User: The target is a DNA invertase Pin-like site-specific DNA recombinase from Breznakia, and the binder is an antibody Fv.

Target: MTKIKFIAVYTHEGNGTNHLTDHEDCYAFLGAYELKYGTKNYAEKDIESEEKPQLLDLQYDMRDGLVSLVVVSELSRLATTKTELKNYLNIFKENNIGLVSLKEKIEIDFEDSIKQ

Starting design: VH: QVQLQQPGAEVVKPGASVRLSCKASGYTFTSYWMNWVKQRPGQGLEWIGNINPENGETNHNEKFKSKATLTADTSSSTAYMQLSSLTSDDSAVYYCAREDQKYGAFDYWGQGTTLTVSS VL: DVQMTQSPASLSVSVGETVTITCRASENILGFLAWYQQKQGKSPQLLVYAVSKLEAGVPSRFSGSGSGTQYSLKINSLQSEDFGSYYCQHVLNPPFTFGSGTKLEIK

The two are predicted to dock like this:
Amino acid sequence: MTKIKFIAVYTHEGNGTNHLTDHEDCYAFLGAYELKYGTKNYAEKDIESEEKPQLLDLQYDMRDGLVSLVVVSELSRLATTKTELKNYLNIFKENNIGLVSLKEKIEIDFEDSIKQ
Amino acid sequence: QVQLQQPGAEVVKPGASVRLSCKASGYTFTSYWMNWVKQRPGQGLEWIGNINPENGETNHNEKFKSKATLTADTSSSTAYMQLSSLTSDDSAVYYCAREDQKYGAFDYWGQGTTLTVSS
Amino acid sequence: DVQMTQSPASLSVSVGETVTITCRASENILGFLAWYQQKQGKSPQLLVYAVSKLEAGVPSRFSGSGSGTQYSLKINSLQSEDFGSYYCQHVLNPPFTFGSGTKLEIK
Repeated sequence: MTKIKFIAVYTHEGNGTNHLTDHEDCYAFLGAYELKYGTKNYAEKDIESEEKPQLLDLQYDMRDGLVSLVVVSELSRLATTKTELKNYLNIFKENNIGLVSLKEKIEIDFEDSIKQ
Repeated sequence: QVQLQQPGAEVVKPGASVRLSCKASGYTFTSYWMNWVKQRPGQGLEWIGNINPENGETNHNEKFKSKATLTADTSSSTAYMQLSSLTSDDSAVYYCAREDQKYGAFDYWGQGTTLTVSS
Repeated sequence: DVQMTQSPASLSVSVGETVTITCRASENILGFLAWYQQKQGKSPQLLVYAVSKLEAGVPSRFSGSGSGTQYSLKINSLQSEDFGSYYCQHVLNPPFTFGSGTKLEIK
């Protein structure tokens, strides 16, 4: 059974003092790709909590084969330690999921992952 | 409606081998990994390994890699675990359990087979 | 391999009390965690998946929480049918190891 894949945008609401939000930055990056490949926004509302229910839903959706690409404004949205980051990168590799992180200017398998 | 059917008991002699079965019904057998779990009397649960029935791929807990061989027969929707060179330490209840596709949790369990290794 | 350390090993409590069982992973398991209940002489049953999601038919007095390496199962207002053994399990990568278990007994 082939599942319809989408681009996952993971954001923290109220994530600092600048005038732009994660949401605005990530969707500005996507531009025309949003129209071509559908998106799902995972927006954390309580960024002070250690529990990240939207991130948890995202990572299960990644394992379920629903996600082609993850877009974040910066890597710290996903992981605050090297061990956490390594584990996420393994999930991306195992599930053929691309990663874009805007602040670090990282693009891993970007176009290849969304053309699936 | 999902069912995993296991024989209730097996009695075997030390040094022998046994093949435990787990017959699945009520779902598409090849779409879910099947897991095997050991529980000695009065003890906790130990994960043995799993098998993808679609392609035969397996993973093992290293502790059981030389002890347990996992196979699946898609025509009969049955998973098998063969235990070799049996000793009294192998006397336990053995469960099969289906791995949920999305969450990876074991959502359905067989009733367990009680294996007794007796001289 | 991820080790799962579960505490307490056993707990003697009365009906109506609140119980918390903890599970610690030797490395970050990213919330790839499930809880199982096993009543005497029965197969384990899935209780909680994805840290905090209750399996169908599980009463709301059960709740799961945690992140990273530390996770908890809480039973509010314990009922007589809740006695038995409880196991956590990570589902991050094989081997999918279980915690050592918590036996919950009537005081």

How does this design sit on the target?

Model: The structures and outcomes here are all computed from models of the interface rather than measured. Numbering runs sequentially along each chain.

The Fv centres on the target's helical stretch from L56 to D64. Target Y60 is surrounded by VH K102 and Y103 and VL G31, F32 and A50. Salt bridges join VH K102 to target D61 and VL K53 to target D57, while VL V91 and L92 make backbone hydrogen bonds to target R63. Around these, VL L30 meets target N87 and Y88, VL V51 meets target L56, and VL framework residues G66 and S67 hydrogen-bond to target loop residues E51 and E50.

User: In the first round, does the VL F32->Y variant hold on to the target more tightly?

Model: Seemingly yes, by the prediction. In CDR-L1, F32 lies against target Q59, Y60, R63 and I91. Tyrosine keeps the aromatic ring and adds a hydroxyl, but retains only the Y60 and R63 contacts, and VL L30 loses target Y88. The contacts don't explain the gain. This variant becomes the incumbent, the design that the next change is made on and compared with.

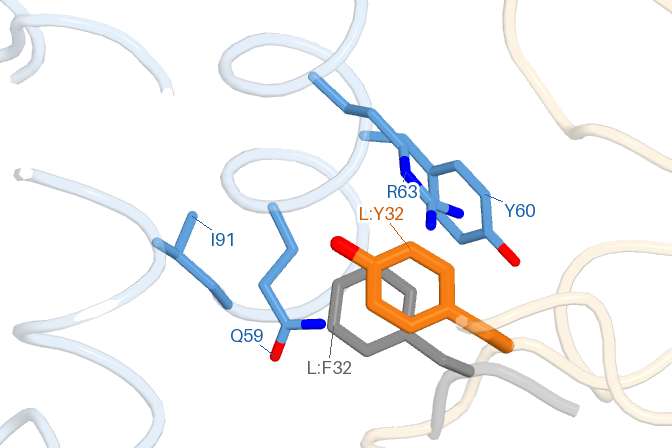
VL F32->Y beside target Q59, Y60, R63 and I91, with the old side chain gray, the new one orange and target residues blue. These views use one predicted model apiece and draw its polar contacts as dashes; the description keeps to bonds found in a majority of the models.

User: Would VL G31->Y with VL V91->Y strengthen how the binder grips the target?

Model: No, the pair greatly weakens the predicted grip. G31 in CDR-L1 and V91 in CDR-L3 make backbone hydrogen bonds to target Y60 and R63 respectively, and with the tyrosines no reliable placement emerges. A large ring may not fit where glycine sits so close to the target, but neither change is tested alone.

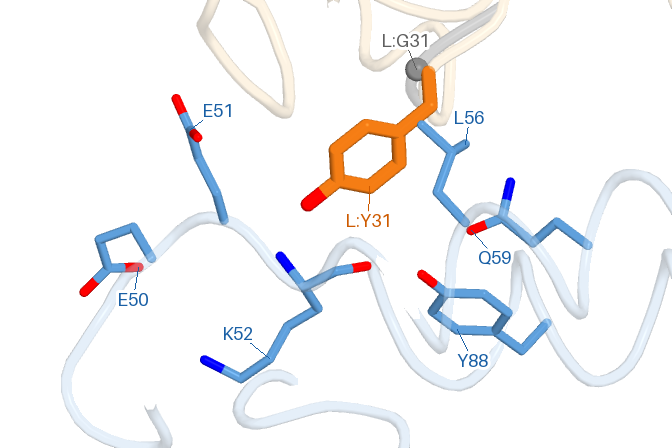
VL G31->Y, laid onto the earlier pose near target E50, E51, K52, L56, Q59 and Y88.

User: Is binding better after VH Y103->K, or not?

Model: Not. It's predicted to be far worse. This CDR-H3 tyrosine rests against target Y60, and the lysine variant has no dependable bound position. A flexible, charged chain probably cannot replace the broad ring surface that meets Y60.

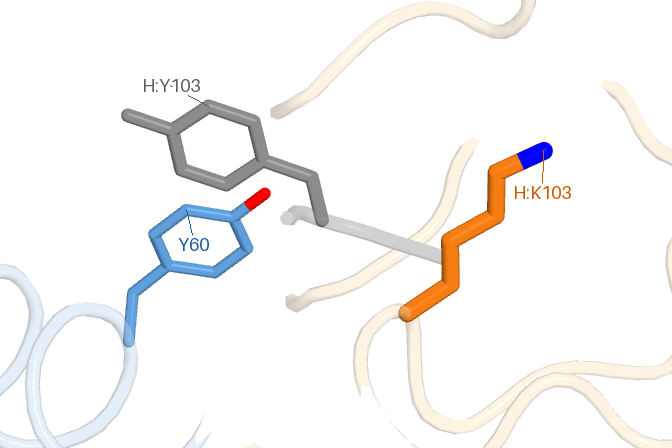
VH Y103->K beside target Y60.

User: Say whether VH Y103->H with VL N93->W hurts or helps binding.

Model: It hurts badly, in the model. In the incumbent, VH Y103 contacts target Y60, while VL N93 in CDR-L3 only grazes target R63. The variant cannot be placed with confidence. Histidine may be too small and polar a substitute, or tryptophan too bulky, and this round cannot separate the two.

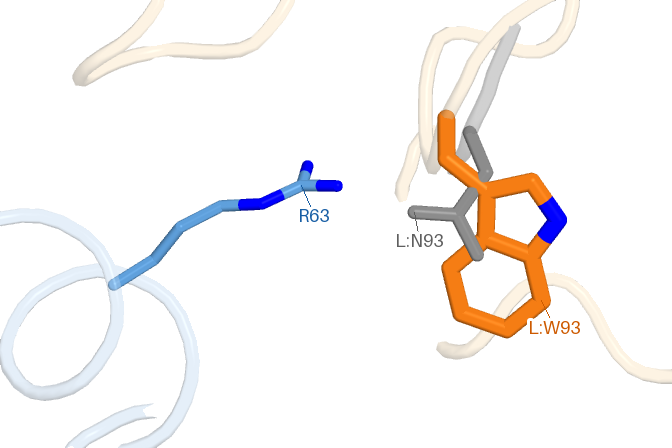
VL N93->W, laid onto the earlier pose near target R63.

User: What's the effect of VL L92->I on binding?

Model: Neutral, as computed. Both residues make the same backbone hydrogen bond from CDR-L3 to target R63, which plausibly cares little about how the side chain branches. The incumbent keeps L92.

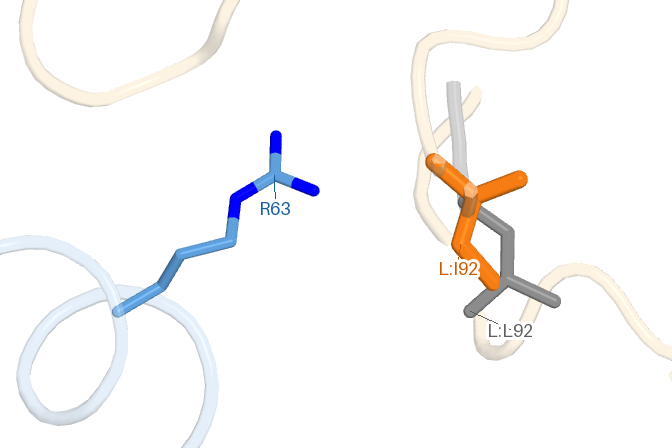
VL L92->I beside target R63.

User: If VL A50->L were made, would you call the result a stronger or weaker binder?

Model: Much weaker, by the prediction. The alanine in CDR-L2 sits against target Y60, and with leucine the model finds no convincing complex. The likely reading is that this space fits a methyl group but not a long, branched side chain.

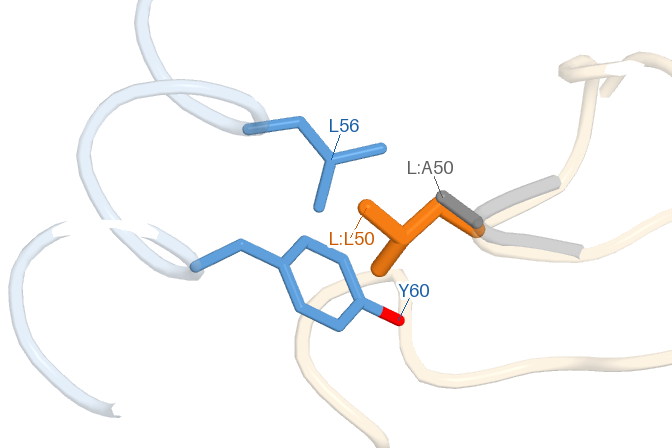
VL A50->L, laid onto the earlier pose near target L56 and Y60.

User: Does the VL L30->M variant hold on more tightly?

Model: Seemingly yes, in the model. L30 in CDR-L1 makes a backbone hydrogen bond to target Q59 and touches target N87. Methionine keeps both and recovers the contact with target Y88 lost in the first round. Its longer, unbranched chain probably reaches that helical surface more easily. M30 joins Y32 in the incumbent.

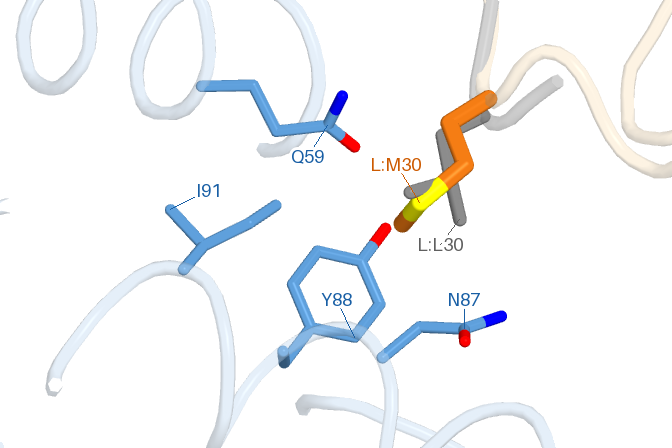
VL L30->M beside target Q59, N87, Y88 and I91.

User: Would VH Q101->K with VL V91->F strengthen the grip?

Model: Yes, the pair strengthens predicted binding. VH Q101 in CDR-H3 only brushes target D64, and lysine makes no lasting target contact. VL F91 keeps valine's backbone hydrogen bond to target R63.

The gains appear in CDR-L1, where M30 and Y32 now both press against target Q59 and Y32 also hydrogen-bonds to it. Meanwhile VL L92 loses its bond to target R63. The larger ring at VL 91 may reposition the neighbouring loop, or the lysine's charge may suit this acidic patch, so neither gets sole credit. Both are carried forward.

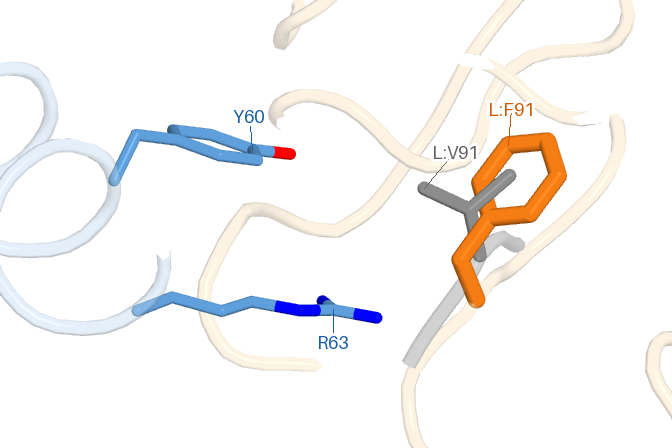
VL V91->F beside target Y60 and R63.

User: Is binding better after VL M30->N with VL F91->Y, or not?

Model: Not. The computed result is far worse. M30 lies along target Q59, N87 and Y88, and F91 bonds to target R63, but the variant yields no trustworthy pose. Asparagine is shorter and more polar than methionine, and tyrosine adds a hydroxyl that may lack room or a partner. Both variants with VL Y91 so far fare badly, though each carries another change.

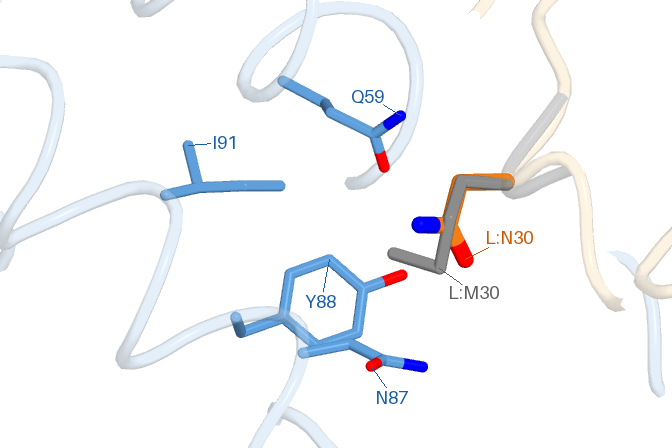
VL M30->N, laid onto the earlier pose near target Q59, N87, Y88 and I91.

User: Say whether VL N28->P with VL Y32->F hurts or helps.

Model: It hurts predicted binding. In CDR-L1, N28 skims target N87, whereas proline contacts target T83. F32 keeps the ring contacts and adds target I91, and VL L92 regains its bond to target R63. However, the hydrogen bond from VL Y32 to target Q59 disappears. That loss may outweigh the gains, though proline could also constrain the loop.

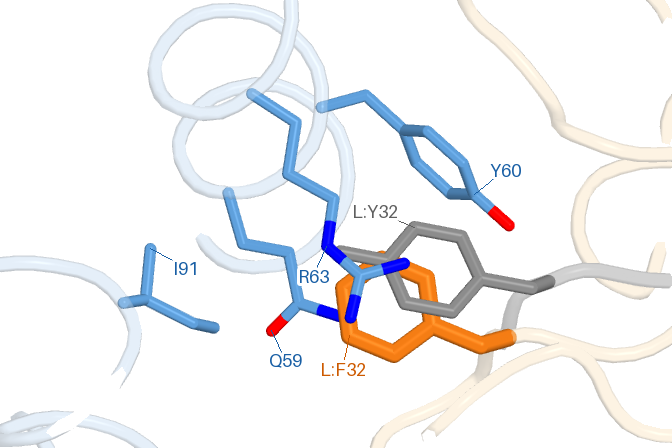
VL Y32->F beside target Q59, Y60, R63 and I91.

User: What's the effect of VH K102->R?

Model: Negative, and strongly so in the model. This CDR-H3 lysine runs along target Y60, D61 and D64 and forms a salt bridge with D61. Arginine keeps only the D64 contact. Positive charge alone seems insufficient, perhaps because the broad guanidinium group cannot sit where lysine's compact tip does.

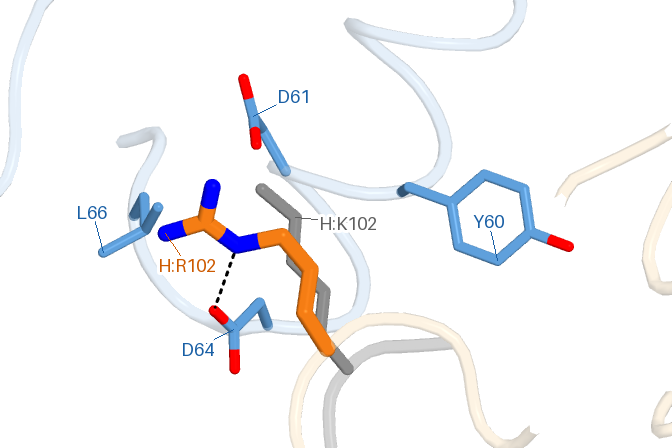
VH K102->R beside target Y60, D61, D64 and L66.

User: With VH K102->N and VL Y32->S, would you call the binder stronger or weaker?

Model: Far weaker, by the prediction. No credible bound arrangement is found. Asparagine lacks the reach and charge that lysine brings to target D61, and serine lacks the ring that covers target Q59, Y60 and R63. Either loss could be responsible.

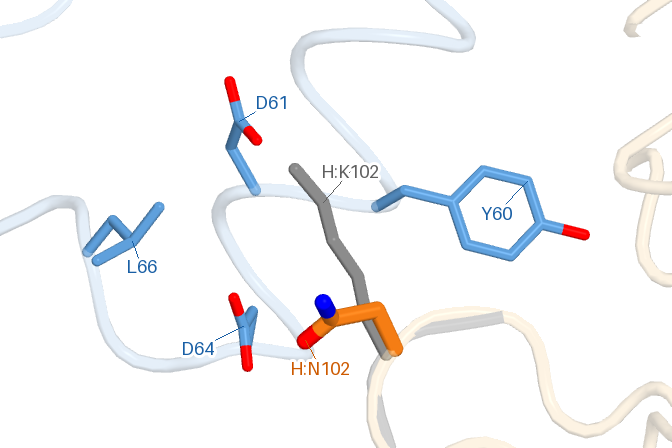
VH K102->N, laid onto the earlier pose near target Y60, D61, D64 and L66.

User: Does the variant with VL Y32->F alone hold on more tightly?

Model: Seemingly not; its modelled grip loosens. As in the round with VL P28, F32 gains target I91 and VL L92 regains target R63, but the hydrogen bond to target Q59 goes. So this change is costly even without proline. That bond is a plausible reason, though an incomplete one, since tyrosine is also favored in the first round without it.

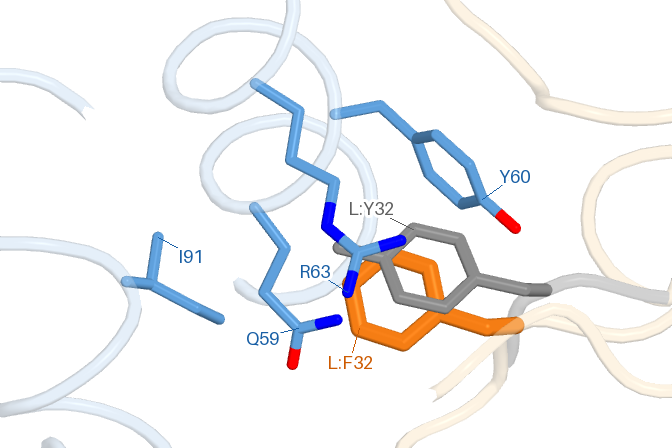
VL Y32->F beside target Q59, Y60, R63 and I91.

User: Would VL V51->M strengthen the grip?

Model: No, it sharply weakens the predicted grip. Both side chains meet target L56 from CDR-L2, so the differences lie elsewhere. VL M30 trades its side-chain contact with target Q59 for one with target I91, and the backbone hydrogen bonds from VL G31 to target Y60 and from VL F91 to target R63 both go. The longer methionine may nudge VL out of position.

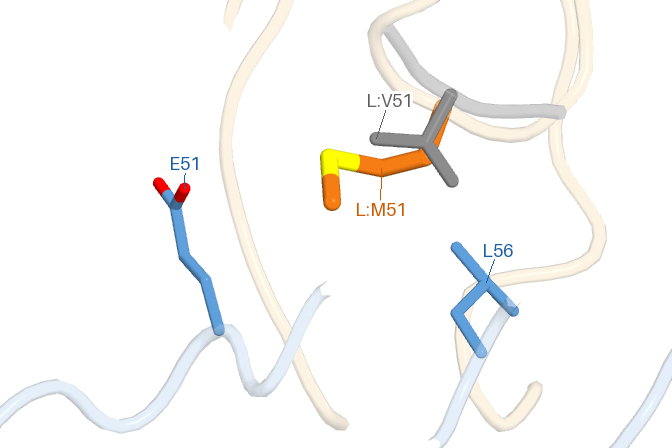
VL V51->M beside target E51 and L56.

User: Is binding better after VL N28->Y, or not?

Model: Not. It's worse in the model. Tyrosine trades a glancing touch on target N87 for contact with target T83, while VL F91 loses its backbone hydrogen bond to target R63. Bulk at this edge may shift the binder away from a more useful interaction.

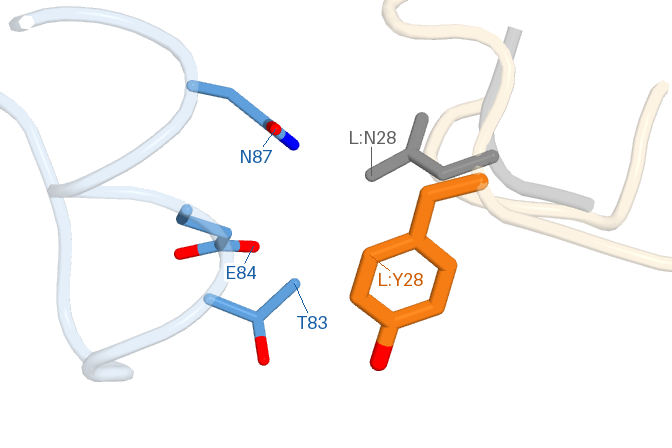
VL N28->Y beside target T83, E84 and N87.

User: Say whether VH K102->H with VL M30->S hurts or helps.

Model: It hurts predicted binding severely, and the model settles on no reliable complex. Histidine is shorter than lysine and mostly uncharged, so it probably cannot keep the salt bridge to target D61. Serine is likely too small to span target Q59, N87 and Y88 as methionine does. The two effects cannot be separated here, and the incumbent stays.

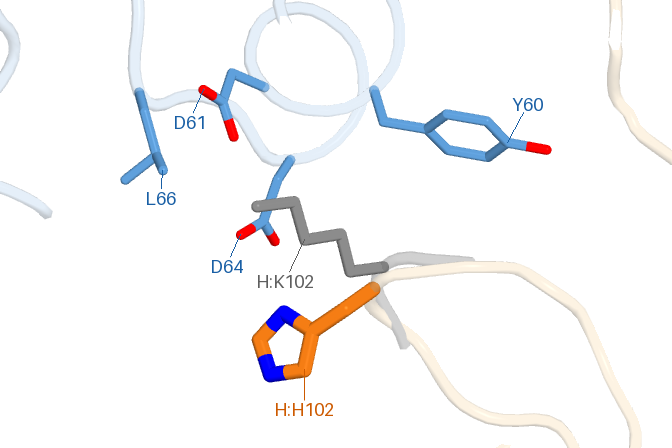
VH K102->H, laid onto the earlier pose near target Y60, D61, D64 and L66.

User: Which design comes out best overall?

Model: The one carrying VH Q101->K with VL L30->M, F32->Y and V91->F. It is predicted to bind far better than the start, with moderate confidence in the modelled interface.

Final design: VH: QVQLQQPGAEVVKPGASVRLSCKASGYTFTSYWMNWVKQRPGQGLEWIGNINPENGETNHNEKFKSKATLTADTSSSTAYMQLSSLTSDDSAVYYCAREDKKYGAFDYWGQGTTLTVSS VL: DVQMTQSPASLSVSVGETVTITCRASENIMGYLAWYQQKQGKSPQLLVYAVSKLEAGVPSRFSGSGSGTQYSLKINSLQSEDFGSYYCQHFLNPPFTFGSGTKLEIK

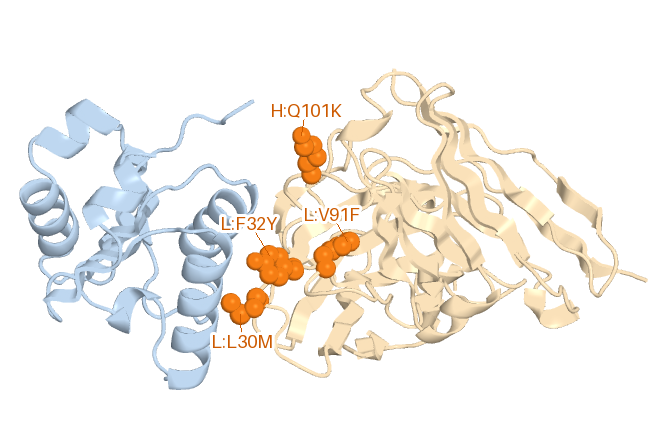
The whole final complex, with the target pale blue, the binder pale orange and the side chains that differ from the start as orange spheres.

User: What does this target want from a binder?

Model: The predictions favor a close fit around target Q59, Y60, D61 and R63. On VH, that means lysine at 102 to pair with target D61 and tyrosine at 103 against target Y60. On VL, they favor tyrosine at 32, whose ring covers the helix and whose hydroxyl can reach target Q59, and methionine at 30 to extend to target N87 and Y88. VL F91 and VH K101 are favored as a pair. The bonds from VL K53 and G66 to target D57 and E51 persist, though no round tests them.

The predictions argue against enlarging VL A50 or V51, adding a bulky ring at VL 28, or replacing VH K102, even with arginine. Tyrosine at VL 31 or 91, tryptophan at VL 93 and short polar residues at VL 30 also look unfavorable, though each appears only alongside another change.